The target was a pentapeptide repeat-containing protein from Rhodobacterales.

Target sequence: MLGRCSGCTFEQMDLTGRKLTGIDLTEAQLRDVDFSEAGLNLSLFDQATLENVSFASADLTGASFTGAKLINVTFENAVLKAAVFEDAILIDTDLDAGIYCNTQVPDETMVSTECD

Starting minibinder sequence: SEEIYQVVLKYALDFVDVVLNNLVTKEQYKKYFKFFKNLRKDWFEQVEDGKSAEEIRKDLIKKTEDEYNKNKSKMSDKLKGVFQKIIEDLKKL

Computed backbone of the complex, before any changes:
């Protein structure tokens, strides 16, 4: 079963270590969700609202957060290679804690600090 | 029809590899990141609309061929390869 739940609401969920490659969570509302160590390559969070979400050590290679609103979201040691945050709104969220290579940050600049 | 999505997903990952090897311009990255994202969204929408696997496959082939033919003169060999292979693999289904 392919993972799509556009416009869904996820609350108080433990999704640590899950393999969720290509999951489409466009316009989803996520609150108190733990994606730590999850495989989220190519995942779509476009226009989603994320509150109190952890992506610590998750693989977000090629993921999209276009237009997403991120409130108190953790990216410590997350792999953000080729990830896109165009038009994203970051509140109490430290994106710098992630691993960047060709990562597009909210002001549309590209950041490359660890491409190996 | 899930086979179609797996082909699209495979080559979206290959495109990411092209980006990570600095084989696209910033404009191409933004454009084709959006293109591959939209192919996946188009697949989901058509499945939800009840379209047959054959209808979906033909639509995605056409969209990909149109994008490739419009822009191929500006593409690196690696990027051309990604487009050529996705078209080839979709046609084999």
């Amino acid at each position: 079963m392919l993972g799509r739940c556009s416009g869904c609401t996820f609350e108080q969920m433990d999704l640590t270590g899950r393999k969720l490659t290509g999951i489409d969570l466009t316009e989803a509302q996520l609150r108190d969700v733990d994606f730590s160590e999850a495989g989220l390559n190519l995942s779509l969070f476009d226009q989603a609202t994320l509150e109190n979400v952890s992506f610590a050590s998750a693989d977000l290679t090629g993921a999209s957060f276009t237009g997403a609103k991120l409130i108190n979201v953790t990216f410590e040691n997350a792999v953000l290679k080729a990830a896109v945050f165009e038009d994203a709104i970051l509140i109490d969220t430290d994106l710098d804690a992630g691993i960047y290579c060709n990562t597009q940050v909210p002001d549309e600049t590209m950041v490359s600090t660890e491409c190996d | 029809s899930e086979e179609i999505y797996q082909v699209v997903l495979k080559y979206a990952l290959d495109f990411v590899d092209v980006v990570l090897n600095n084989l696209v311009t910033k404009e191409q990255y933004k454009k084709y990141f959006k293109f591959f994202k939209n192919l996946r969204k188009d697949w989901f929408e058509q499945v939800e609309d009840g379209k047959s696997a054959e209808e979906i496959r033909k639509d995605l082939i056409k969209k990909t061929e149109d994008e490739y033919n419009k822009n191929k003169s500006k593409m690196s060999d690696k990027l051309k390869g990604v487009f050529q292979k996705i078209i080839e693999d979709l046609k084999k289904l």

All structures here were predicted, and every binding outcome was computed from them rather than measured.

The first mutant carried K41Q in helix 2 of the binder, where K41 lay against target L44 and formed a salt bridge with target D46. Predicted binding moved neither up nor down, so the starting design remained the template, the best design so far. Q41 kept the L44 contact and hydrogen-bonded to target T26, while binder K37 lost its bond to target S64. The new hydrogen bond may have offset the losses.

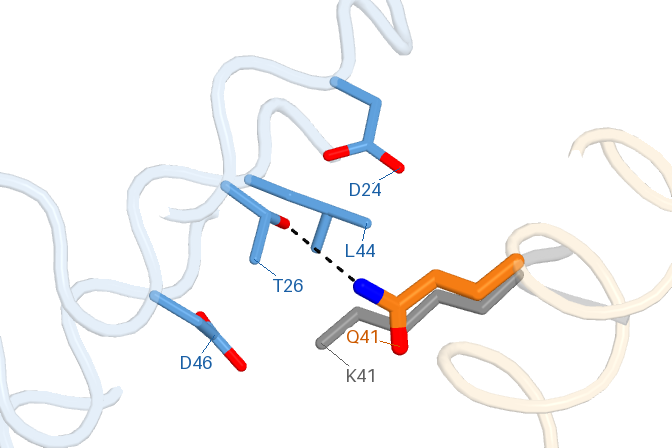
K41Q, with the old side chain in gray, the new one in orange, and target D24, T26, L44 and D46 in blue. In every panel, a dashed line is a polar contact in that particular model; some don't hold up in repeat predictions, and the text doesn't count them.

K30L replaced a helix 2 lysine that formed salt bridges with target E86 and E108. The binder with K30L matched the template in predicted binding. The leucine rested against target Q104 instead, suggesting that these charge pairs were either modest contributors or replaceable.

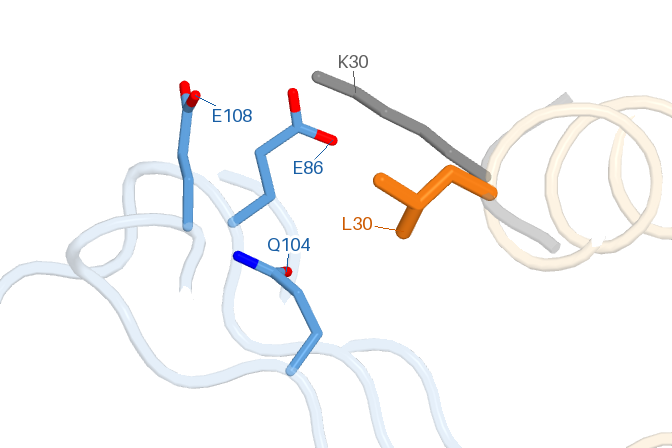
K30L with target E86, Q104 and E108.

D89E altered a helix 4 residue that had no consistent contact with the target. Against the template, it likely tied on computed binding. E89 made no lasting contact either, as might be expected of a conservative swap away from the interface.

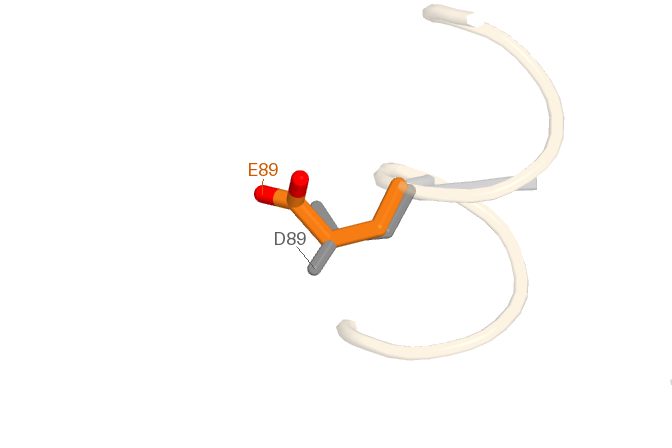
D89E, with no target residue close enough to be drawn.

F33Y added a hydroxyl to a helix 2 ring that lay over target G62, S64 and V84. The predicted outcome for binding was no change. Y33 kept those contacts and hydrogen-bonded to the backbone of target G62, A63 and S64. A hydroxyl must shed water to enter an interface, so its new bonds may only have repaid that cost.

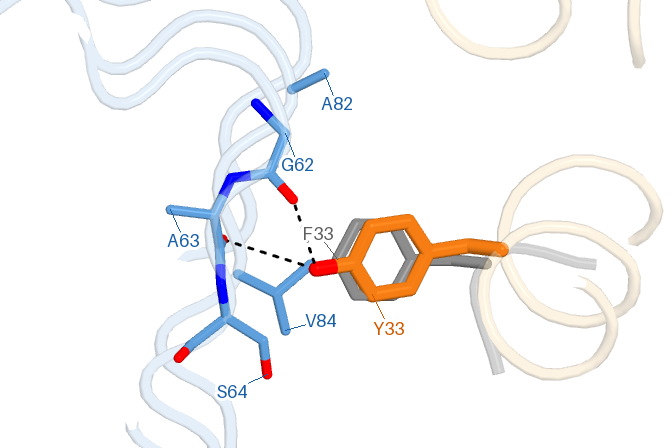
F33Y with target G62, A63, S64, A82 and V84.

R40I replaced a helix 2 arginine that hydrogen-bonded to the backbone of target L42. Grafting it onto the template loosened the binder's modelled grip. I40 only grazed target G22 and L44, although binder E48 gained contact with target R4. Isoleucine's side chain cannot form hydrogen bonds, which probably explained the decline.

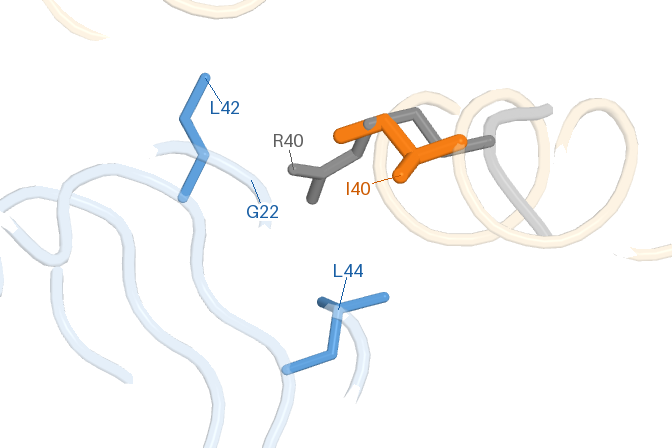
R40I with target G22, L42 and L44.

R40Q exchanged the same arginine, bonded to the target L42 backbone, for a neutral amide. This variant was predicted to be a better binder, and it became the template. Q40 retained the backbone hydrogen bond, so the contacts alone did not explain the gain. Perhaps a shorter, uncharged side chain made the same bond at a lower cost in flexibility and hydration.

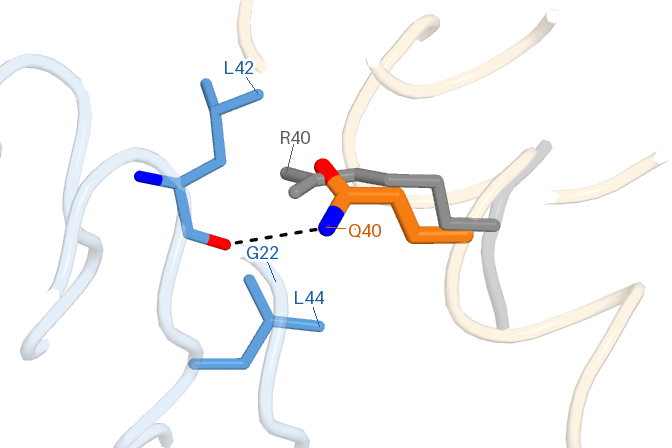
R40Q with target G22, L42 and L44.

L13V, made on the R40Q template, shortened a helix 1 leucine that sat against target L42. Predicted binding went sharply downward. V13 scarcely reached L42, binder L9 also lost its contact there, and binder K30 lost its salt bridge to target E86. Leucine's reach was probably needed to hold the hydrophobic cluster around L42 together.

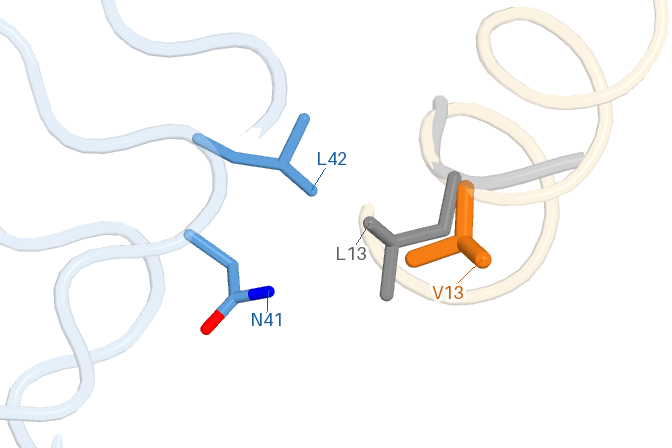
L13V with target N41 and L42.

E45W put a bulky aromatic in place of a helix 2 glutamate that formed a salt bridge with target R4. The binder with E45W underperformed the template in the predictions. W45 merely brushed R4, and the bridge from binder K30 to target E86 disappeared. The ring apparently offered too little contact to make up for the lost negative charge.

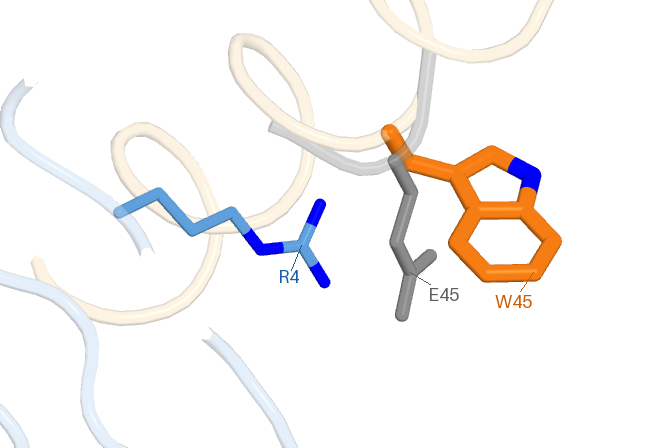
E45W beside target R4.

K37R changed a helix 2 lysine that lay along target L44 and D46, formed a salt bridge with D46, and hydrogen-bonded to target S64 and T66. Against the template, it likely lost on computed binding, and by a wide margin. R37 kept only the L44 contact. Although the charge was the same, arginine's broad, flat tip probably could not fit the polar site that held lysine's compact amine.

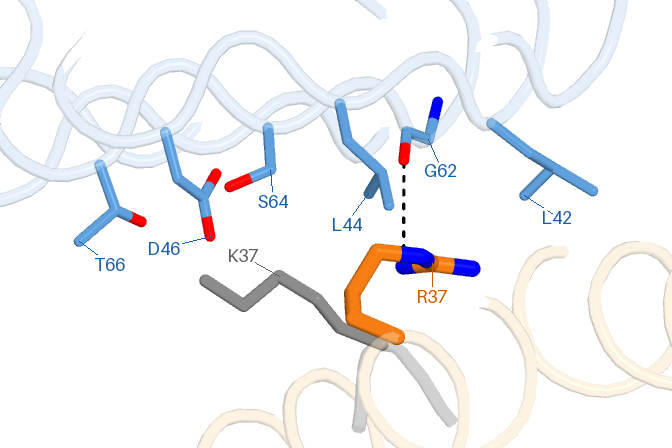
K37R with target L44, D46, S64 and T66.

Y29R replaced a helix 2 tyrosine that touched target A82 and M110 and hydrogen-bonded to the backbone of target A82 and N102. The modelled result was no change in binding. R29 bonded to both the backbone and side chain of N102 and still touched M110, though binder K26 no longer did. The added bonding to N102 may have balanced what was lost.

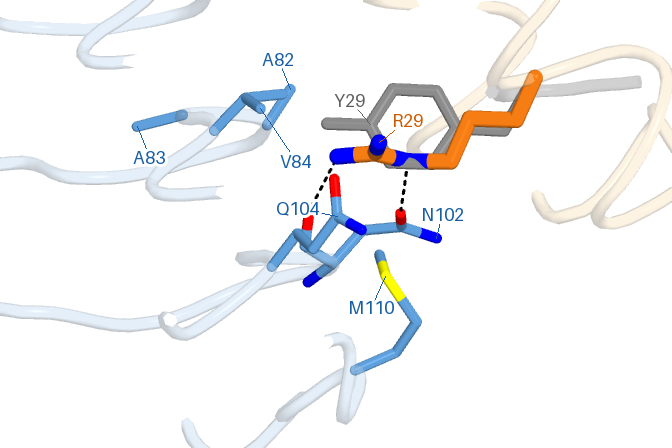
Y29R with target A82, N102 and M110.

F44L removed a helix 2 aromatic ring that covered target G3, R4 and D24. Placing it on the template greatly loosened the predicted grip. L44 still met R4 and D24 but not G3. Binder K37 also fitted less closely against target D46, and binder K30 lost its bridge to target E86. This patch seemed to need a broad, flat side chain, beyond hydrophobicity alone.

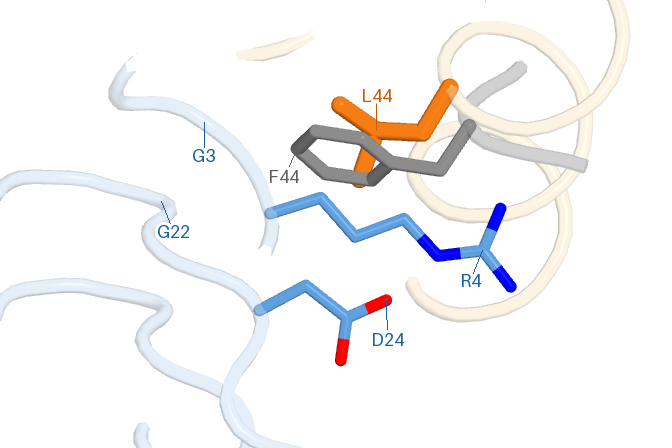
F44L with target G3, R4, G22 and D24.

E48Y replaced a helix 2 glutamate that formed a salt bridge with target R4. The variant was computed to be as good a binder as the template, which was retained. Y48 made only glancing contact with R4. The bridge appeared dispensable, possibly because binder E45 could still pair with that arginine.

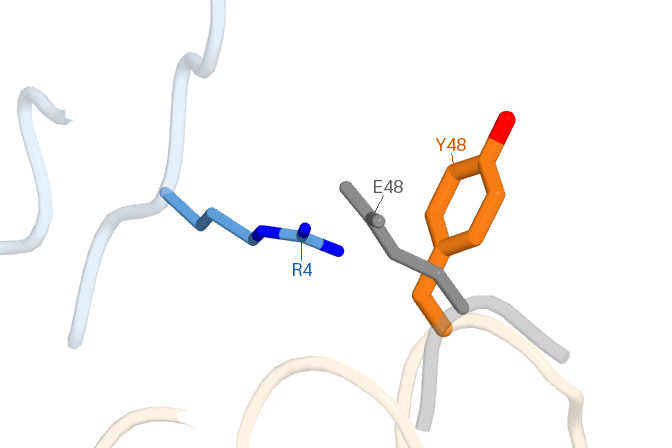
E48Y beside target R4.

F44A cut the binder side chain that covered target G3, R4 and D24 back to a methyl group. The direction of predicted binding was steeply downward. A44 touched only R4. Binder Y29 lost its close fit against target A82, and binder K30 and E48 lost their bridges to target E86 and R4, respectively. Together with F44L, this suggested that the ring helped seat much of helix 2.

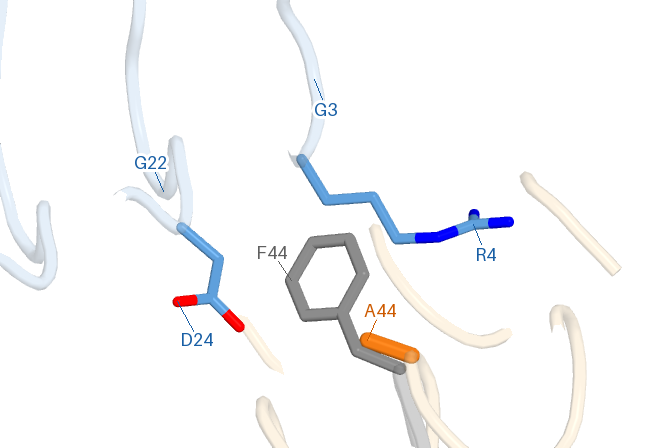
F44A with target G3, R4, G22 and D24.

V16A trimmed a helix 1 valine that rested on target A82. The binder with V16A fell far short of the template in modelled binding. A16 only skimmed target T61 and A82, probably leaving a gap that the valine had filled.

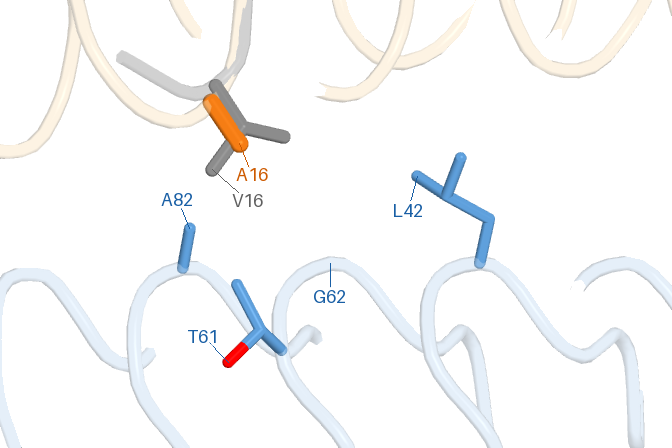
V16A with target L42, T61, G62 and A82.

E45D shortened the helix 2 acid that paired with target R4 by one carbon. Against the template, it likely won on predicted binding, and R40Q+E45D became the new template. D45 formed the same salt bridge, so the contacts gave no clear reason. Aspartate may have held the charge in place with less freedom of movement to give up.

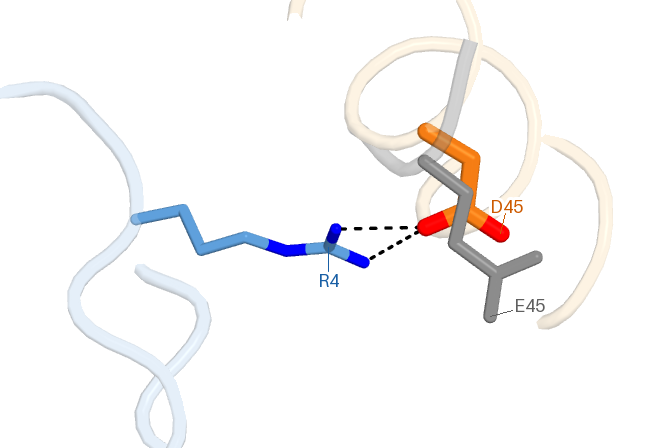
E45D beside target R4.

Y5T replaced a helix 1 tyrosine that hydrogen-bonded to the backbone of target G22. The computed outcome for binding was a large decline. T5 had no persistent target contact, and binder Q40 moved its hydrogen bond from the backbone of target L42 to that of G22. Threonine was presumably too short to span the distance.

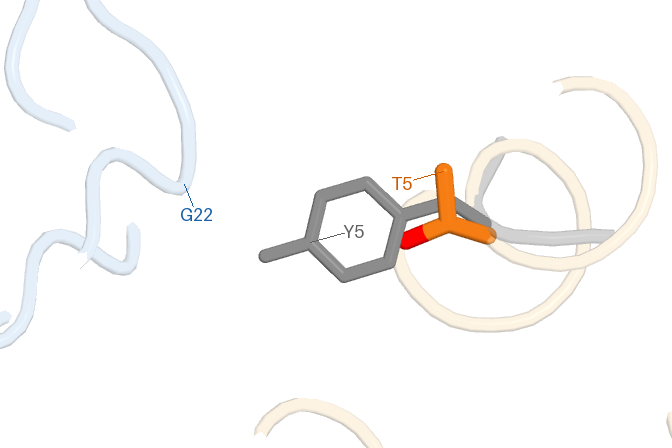
Y5T beside target G22.

V16F enlarged the helix 1 valine that met target A82. Grafting it onto the template weakened the expected grip considerably. F16 touched target L42, G62 and A82, so wider contact did not mean a better design. Since alanine had also fared badly, the site probably suited a side chain of about valine's size, with the ring crowding it.

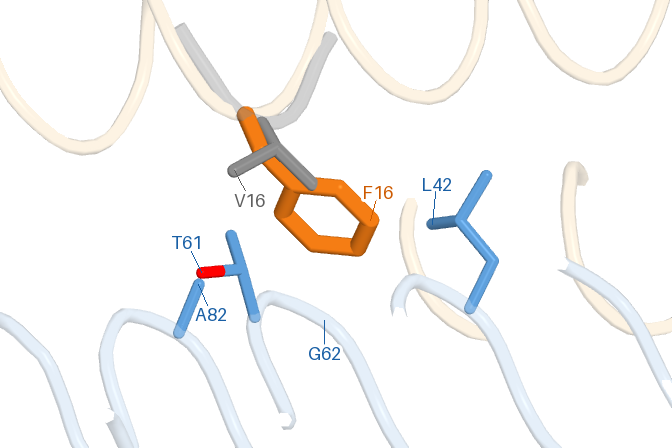
V16F with target L42, T61, G62 and A82.

Y5K put a long, charged side chain in place of the binder tyrosine bonded to the target G22 backbone. The variant was predicted to be a far worse binder than the template. K5 hardly reached target G3, and binder V16 lost contact with target A82. Binder Q40 again gave up its bond to target L42, bonding to and leaning on G22. Length alone apparently could not replace a rigid ring presenting a hydroxyl.

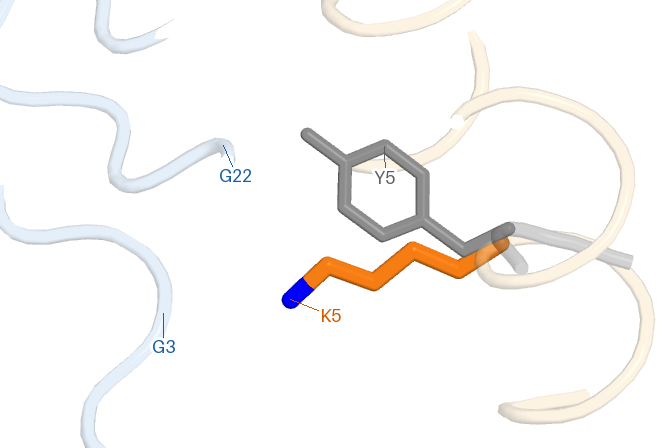
Y5K with target G3 and G22.

Y29F removed the hydroxyl from the helix 2 tyrosine, which in this template touched target M110 and hydrogen-bonded to the backbone of target A82 and N102. Predicted binding moved upward, and the mutation joined the template. F29 nestled against target A82, V84 and M110. The tyrosine's hydrogen bonds were gone, as was the bond from the binder V19 backbone to N102. A better nonpolar fit, with no hydroxyl to bury, plausibly outweighed them.

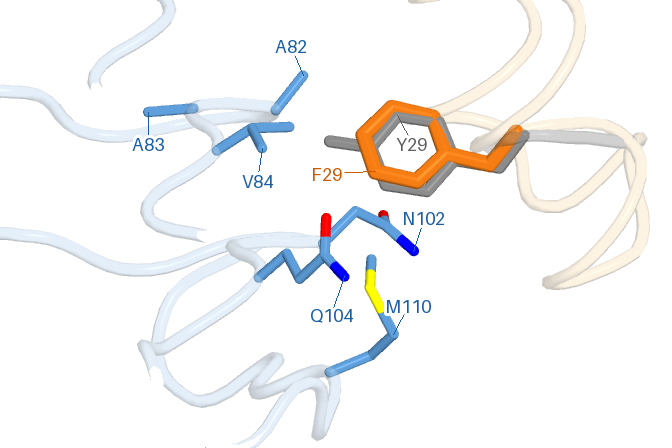
Y29F with target A82, V84, N102 and M110.

The best design overall was R40Q+E45D+Y29F. It was predicted to bind far better than the starting design, and its interface was modelled with confidence.

Final minibinder sequence: SEEIYQVVLKYALDFVDVVLNNLVTKEQFKKYFKFFKNLQKDWFDQVEDGKSAEEIRKDLIKKTEDEYNKNKSKMSDKLKGVFQKIIEDLKKL

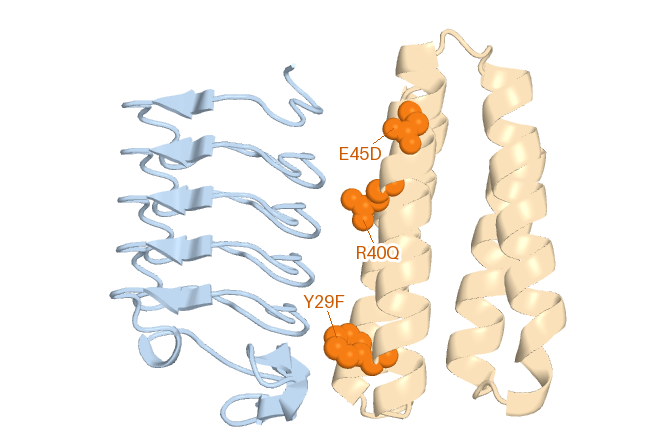
The whole final complex, with the target in pale blue, the binder in pale orange, and the side chains changed by R40Q+E45D+Y29F as orange spheres.

Against this target, the predictions favored a binder whose first two helices carried the interface with closely fitted side chains. On helix 1, they favored tyrosine at position 5 to reach the target G22 backbone, leucine at 13 to join binder L9 and A12 around target L42, and valine at 16 against target A82. On helix 2, they favored phenylalanine at 29 for the nonpolar patch of target A82, V84 and M110, and at 44 over target G3, R4 and D24. Either phenylalanine or tyrosine served at 33.

Among the binder's polar positions, the predictions favored lysine at 37 for target D46 and S64, glutamine at 40 for the target L42 backbone, and an acid at 45, preferably aspartate, for target R4. The salt bridges from binder positions 30, 41 and 48 could each be given up with little predicted effect. The changes to avoid were shrinking 13, making 16 much smaller or larger, removing the ring at 5 or 44, swapping lysine for arginine at 37, and putting a hydrophobic side chain at 40 or 45.